# A nanobody against a bacterial NifU domain

Our starting design is a 125-residue nanobody that sits against its target mainly through its CDR3 loop. That target is a bacterial NifU N-terminal domain-containing protein from the NIF iron-sulfur cluster assembly system. Every structure and change in binding here is computed, not measured.

Target: MRSPKHFGRMNNPTSAVCIKGPCGDEMEFYLVINDGIIEEVKFYTDGCISTIACGEVAARLAQGKSINEVLDISPGKVKQILKELPQTHSHCSILAVCTLHRAVADFLLKNKF

Starting binder: QVQLVESGGGLVQTGGSLRLSCAASGRTFSIDVMGWFRQAPGKEREFVSSIILSDGKTFYANSVKGRFTISRDNAKNTVYLQMNSLKAEDTAVYYCAAENFPFTGLTHEDIVDYWGQGTQVTVSS

Structure prediction before any mutation:
Amino acid sequence: MRSPKHFGRMNNPTSAVCIKGPCGDEMEFYLVINDGIIEEVKFYTDGCISTIACGEVAARLAQGKSINEVLDISPGKVKQILKELPQTHSHCSILAVCTLHRAVADFLLKNKF
Amino acid sequence: QVQLVESGGGLVQTGGSLRLSCAASGRTFSIDVMGWFRQAPGKEREFVSSIILSDGKTFYANSVKGRFTISRDNAKNTVYLQMNSLKAEDTAVYYCAAENFPFTGLTHEDIVDYWGQGTQVTVSS
């Protein structure tokens, strides 16, 4: 699989977090947030193709959105957008959305948003 | 860079048929899914249909199932949307869309990598 456009790490993000999921996969999200808008999103994971696919969909849904719109992204939406693939699982979508939401939450706590 | 060019739009009576075409050019070898979205006046752009170019699997919005058929000609880098039993509600600008990400069915506008300019379909009584 070609690297998706949001795959990779980011220097000097506004917010960055790493979460380890129950299956042992780790996911990192990196956000640039200006005036409440998610301007850039990158993610990195040591997980399988399913984990990469979930991270990419979550990143695409978040790109260019307001914080409130990003907080409304659900694991169910990510699963709905992914076609039925042997590697797509509920845990991957949960990990991706939880990591994304955690990055937003950490930003809000630091900035009293 | 990929360019998408739609054709086949026009005016048609309720119950009639139209066939839309979308030809892809440029770096077409990386395109995994092609499809169609539409936008009626005053409404959000919505998914219509898509096809995975490698295996031919198709996806349809509930509002068009049984009436619309998407097909592909990989040799021409072209997809077609056959629209039968057209209704006034089908009036919209139809956009060709493409995705170079093989794990979705191109069912949400936020995952589209390339858009066409759009072609108008008008269904009159």

Numbering is sequential along each chain. The binder's F101, F103, T104, H108 and I111 cover a largely helical target surface that includes A53, R60, L61 and I81. Around them, binder D32 forms a salt bridge with target R2, D110 with K65, and D113 with K5 and R60.

## 1. D110P and D113F

We begin by replacing the binder acids paired with target K65, K5 and R60. Predicted affinity following D110P and D113F turns out far lower. The mutant has no reliable placement. Lost charge pairing is a plausible cause, though proline could also distort CDR3.

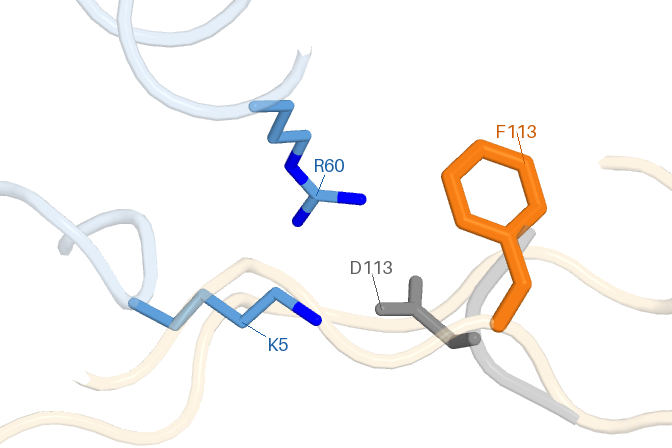
D113F overlaid on the earlier pose near target K5 and R60, with the old side chain gray, the new one orange and target residues blue. Dashes in these pictures mark polar contacts in a single prediction; a bond that most other predictions lack is treated as absent in the text.

## 2. I111A

Binder I111 rests against target R60 and I81, and its backbone hydrogen-bonds to R60. I111A is expected to lower affinity sharply. No dependable pose emerges, probably because alanine is too small to fill that space.

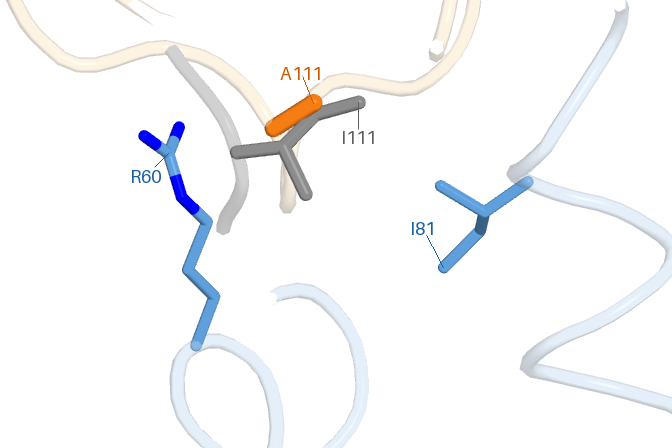
I111A beside target R60 and I81.

## 3. H108Q and D113W

Binder H108 touches target L61, K77 and I81, hydrogen-bonding to K77, while D113 pairs with K5 and R60. Introduce H108Q and D113W and what you get is a steep decline in predicted binding. The pose becomes uncertain, and either the lost ring or the lost charge could be responsible.

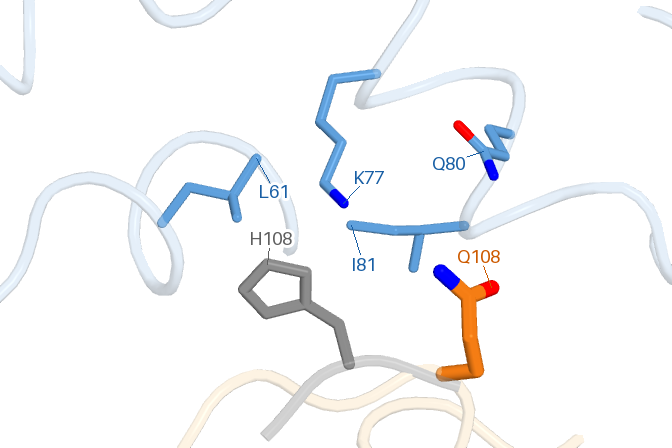
H108Q among target L61, K77, Q80 and I81.

## 4. E99I

The binder is altered by E99I, at a CDR3 position without steady target contact. Its modelled grip is thereby tightened, and this mutant becomes the current lead.

I99 makes no steady contact either. However, binder F101 gains target V57 and L82, and T104 trades packing against I81 for a hydrogen bond to its backbone. The benefit seems indirect, perhaps through the loop's shape.

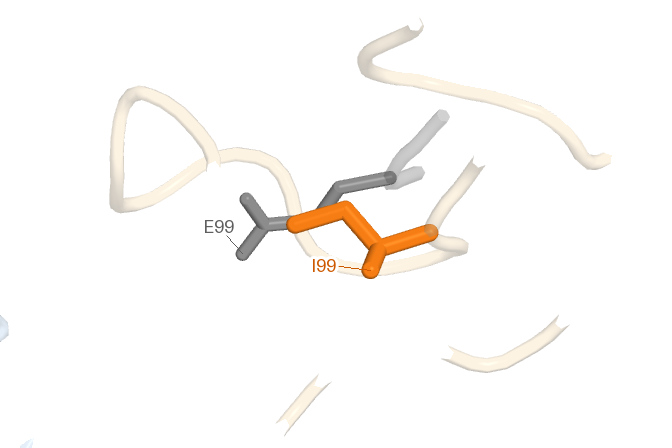
E99I, with no target residue near enough to draw.

## 5. D32N, D110N and I111P

Here the binder acids facing target R2 and K65 become amides, and proline replaces the isoleucine against R60 and I81. The sequence containing these edits is predicted to bind far more loosely than the current lead. Its position is unresolved. Neutral amides cannot form salt bridges, but we cannot separate that from proline's effect.

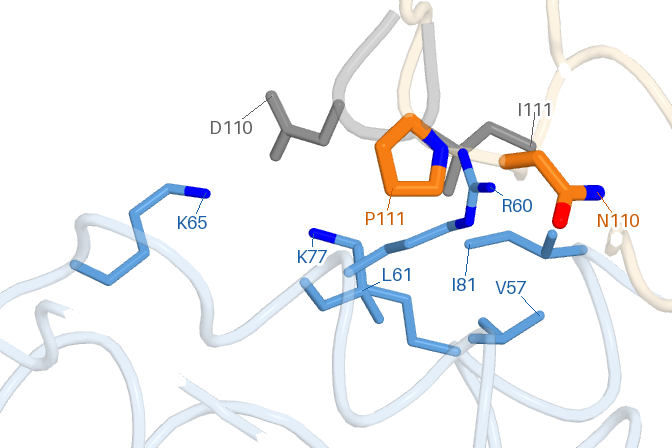
I111P and D110N overlaid on the earlier pose near target R60, L61, K65 and I81.

## 6. D32T, F101Q and H108E

Binder D32 pairs with target R2, F101 lies against E56, V57, R60 and L82, and H108 touches K77 and I81. The computed verdict on these edits is a large regression from the current lead. No trustworthy pose remains, plausibly because a salt bridge and the packing of both rings are sacrificed together.

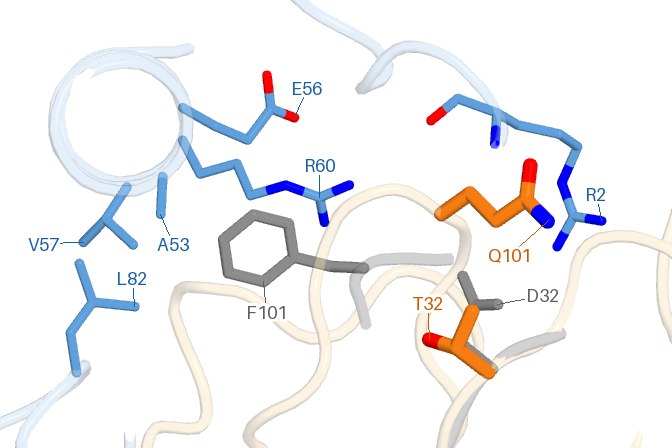
F101Q and D32T overlaid on the earlier pose near target R2, E56, V57 and R60.

## 7. I52D, K57S and T104V

In the binder's CDR2, I52 has no steady contact and K57 only grazes target E84. In CDR3, T104 hydrogen-bonds to E84 and the I81 backbone. Predicted affinity following these edits turns out far higher, giving a new lead.

Target K83 now forms salt bridges with binder D52 and D55, and a hydrogen bond with S57. V104 rests on I81, while binder F103 and G105 make backbone hydrogen bonds with K83 and I81, respectively. F101 lets go of V57 and L82. Surrounding a lysine with acids while removing a nearby positive charge likely helps, although no edit is tested alone.

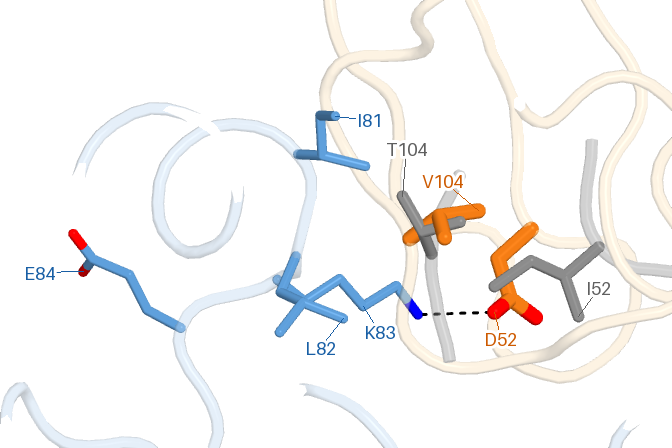
T104V and I52D with target I81, L82, K83 and E84.

## 8. S30T

Binder S30, in CDR1, hydrogen-bonds to target R2 through its backbone. S30T is expected to leave affinity about the same, so the current lead stays. The bond persists, as we might expect when the side chain does not supply it.

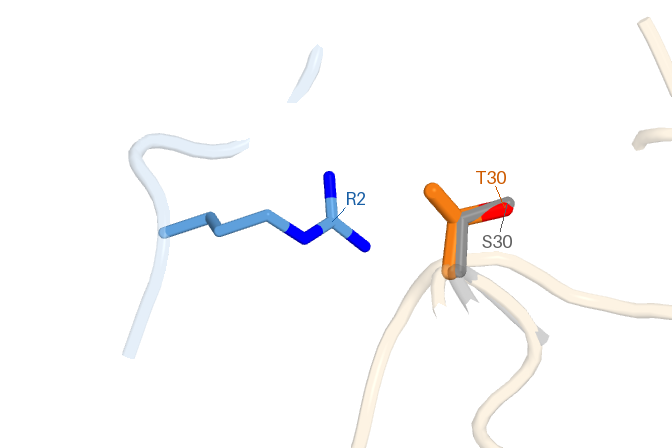
S30T beside target R2.

## 9. D32S, F59Y and F101M

Binder D32 pairs with target R2, F59 leans on K83, and F101 covers P4, A53 and E56. Introduce these edits and you get a decline in predicted binding.

S32 has no steady contact, Y59 only brushes K83, and M101 exchanges P4 for V57 and R60. Binder I111 gains I81, but S30, S57 and V104 lose their contacts. Weaker engagement of R2 and K83 may explain the decline.

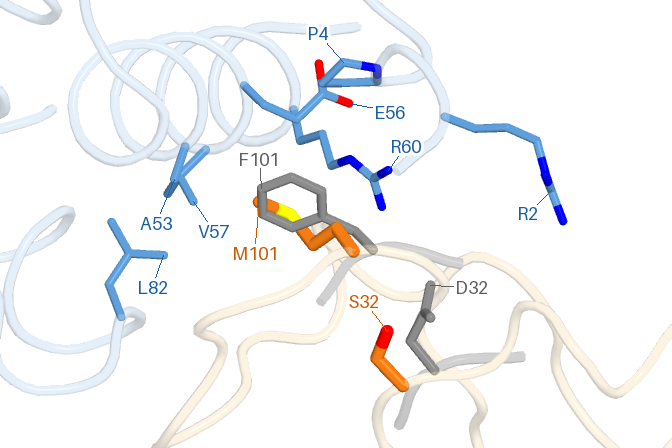
F101M and D32S with target R2, P4, A53, E56, V57 and R60.

## 10. I111Q

The binder is altered by I111Q, where isoleucine lies against target R60 and bonds to it through the backbone. Its predicted grip is thereby greatly loosened.

Glutamine keeps both interactions and reaches I81, while binder S57 loses K83 and H108 loses L61. The contacts hardly explain so large a drop. A polar amide may be costly in this greasy spot.

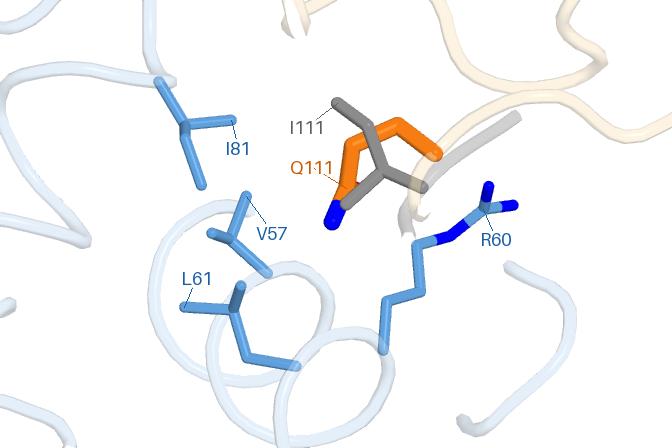
I111Q among target V57, R60, L61 and I81.

## 11. F29A, N100S and D110I

Binder F29 and N100 lightly touch target R2 and R60, respectively, while D110 contacts L61 and pairs with K65. The sequence containing these edits is predicted to bind much more loosely. It finds no convincing pose. Losing the K65 salt bridge may matter, as may losing F29's support of CDR1.

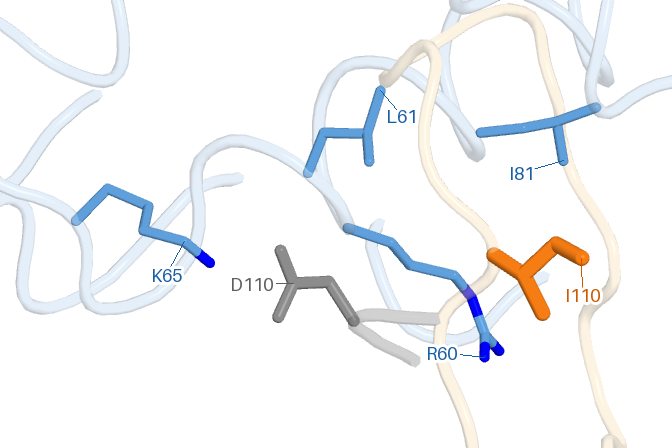
D110I overlaid on the earlier pose near target R60, L61, K65 and I81.

## 12. F59E, V104F and I111M

Binder F59, V104 and I111 rest against target K83, I81 and R60, respectively. For this mutant, the computed result is a regression from the current lead.

M111 keeps its backbone bond and spreads across V57, R60, L61 and I81. Yet E59 scarcely meets K83, F104 only skims its neighbours, and binder D55 loses its K83 salt bridge. The larger ring at 104 may fit poorly, though its effect is not isolated.

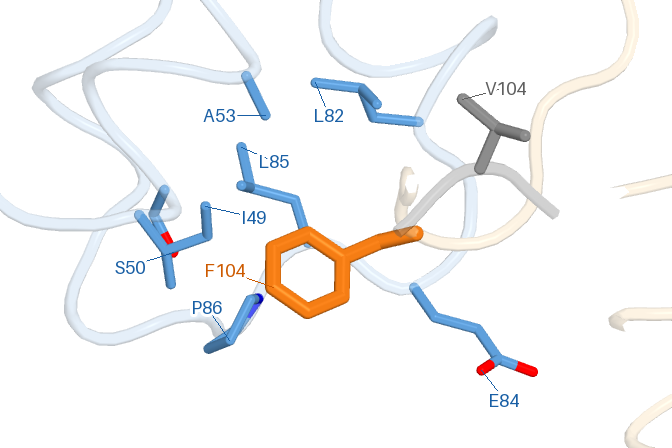
V104F near target A53, L82, E84 and L85, with the old binder overlaid on the new pose.

## 13. F101N and D113Y

Binder F101 covers target P4, A53 and E56, and D113 pairs with K5 and R60. Predicted affinity following F101N and D113Y turns out far lower. The placement is unreliable. Asparagine offers little nonpolar surface and tyrosine no negative charge, so either could contribute.

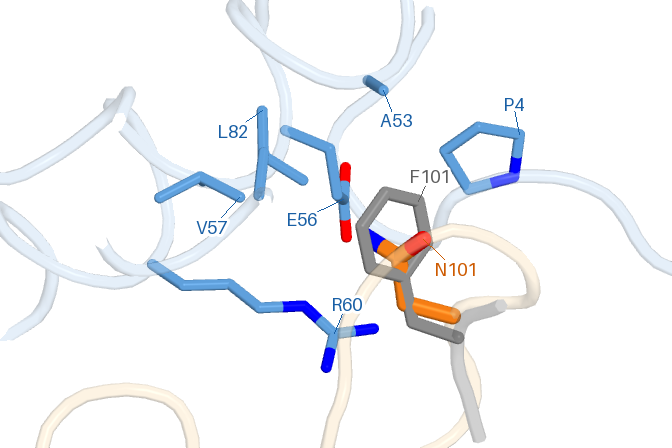
F101N near target P4, A53, E56 and R60.

## 14. T107S

Binder T107 has no steady target contact. T107S is expected to leave affinity essentially intact, and we keep the current lead. Serine also stays clear of the target, which probably explains the tolerance, although binder V104 slips off I81.

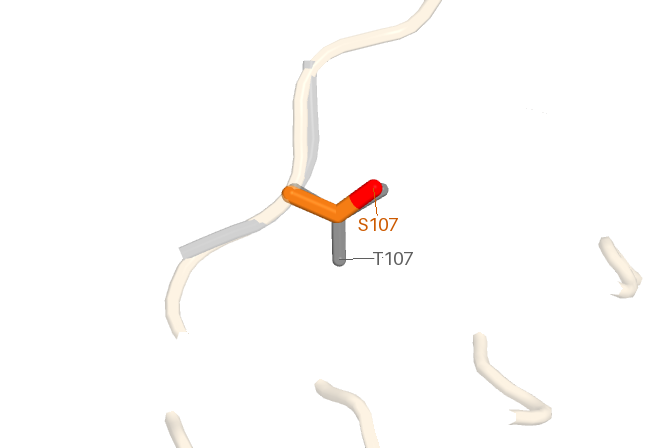
T107S, with no target residue near enough to draw.

## 15. D32S

Now we change only binder D32, the partner of target R2. Introduce D32S and you get a decline in modelled binding.

The salt bridge disappears, along with binder S30's bond to R2 and V104's contact with I81. This suggests that the acid matters in its own right, consistent with every mutant that replaces it.

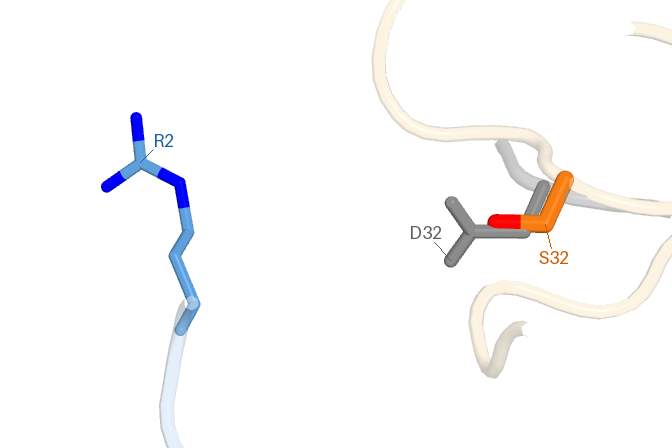
D32S beside target R2.

## 16. F103G and G105K

Binder F103 lies against target M1, I49 and L85, and shares a backbone hydrogen bond with K83. G105 shares one with I81. The binder is altered by F103G and G105K, and its predicted grip is thereby tightened, making this the current lead.

Both backbone bonds survive, although the ring's contacts go. K105 hydrogen-bonds to the backbone of target Q80 and lies along L82 and K83. Binder I99 now reaches R60, and I111 adds L61 and I81. Lysine's reach or glycine's flexibility may help the loop settle, but we cannot assign the credit.

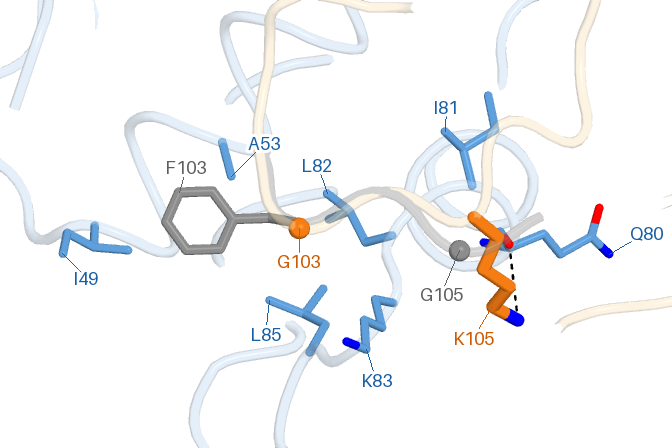
F103G and G105K with target I49, Q80, I81, L82, K83 and L85.

## What this target wants

The best design overall carries I52D, K57S, E99I, F103G, T104V and G105K. It is predicted to bind far better than the start, with a confidently modelled interface.

Final binder: QVQLVESGGGLVQTGGSLRLSCAASGRTFSIDVMGWFRQAPGKEREFVSSIDLSDGSTFYANSVKGRFTISRDNAKNTVYLQMNSLKAEDTAVYYCAAINFPGVKLTHEDIVDYWGQGTQVTVSS

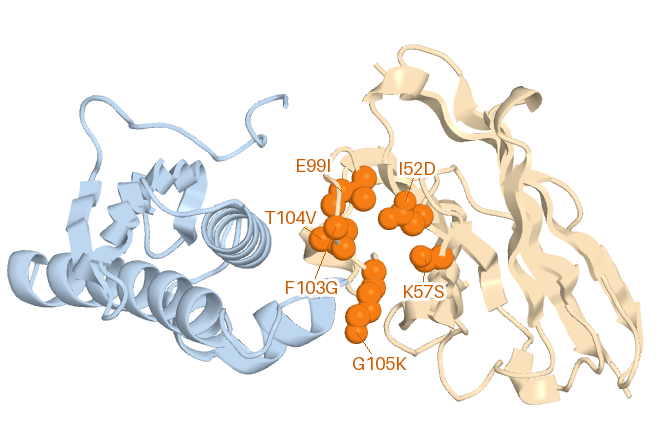
The final complex, with the target pale blue, the binder pale orange and side chains that differ from the start as orange spheres.

The predictions favor binder acids facing the target's positive charges: D32 for R2, D52 and D55 for K83, D110 for K65, and D113 for K5 and R60. Only D32 is tested alone. S57 and F59 complete the surroundings of K83.

Between those charges, they favor nonpolar side chains on the binder: isoleucine at 111 against target R60, L61 and I81, isoleucine at 99, phenylalanine at 101 and a compact valine at 104. Binder H108 covers K77 and I81. Positions 103 and 105 supply backbone hydrogen bonds, with glycine and lysine favored as a pair.

Conservative edits at binder positions 30 and 107 appear neutral. The predictions argue against shrinking I111 or making it polar, against removing the interface acids and, less directly, against polar replacements for F101.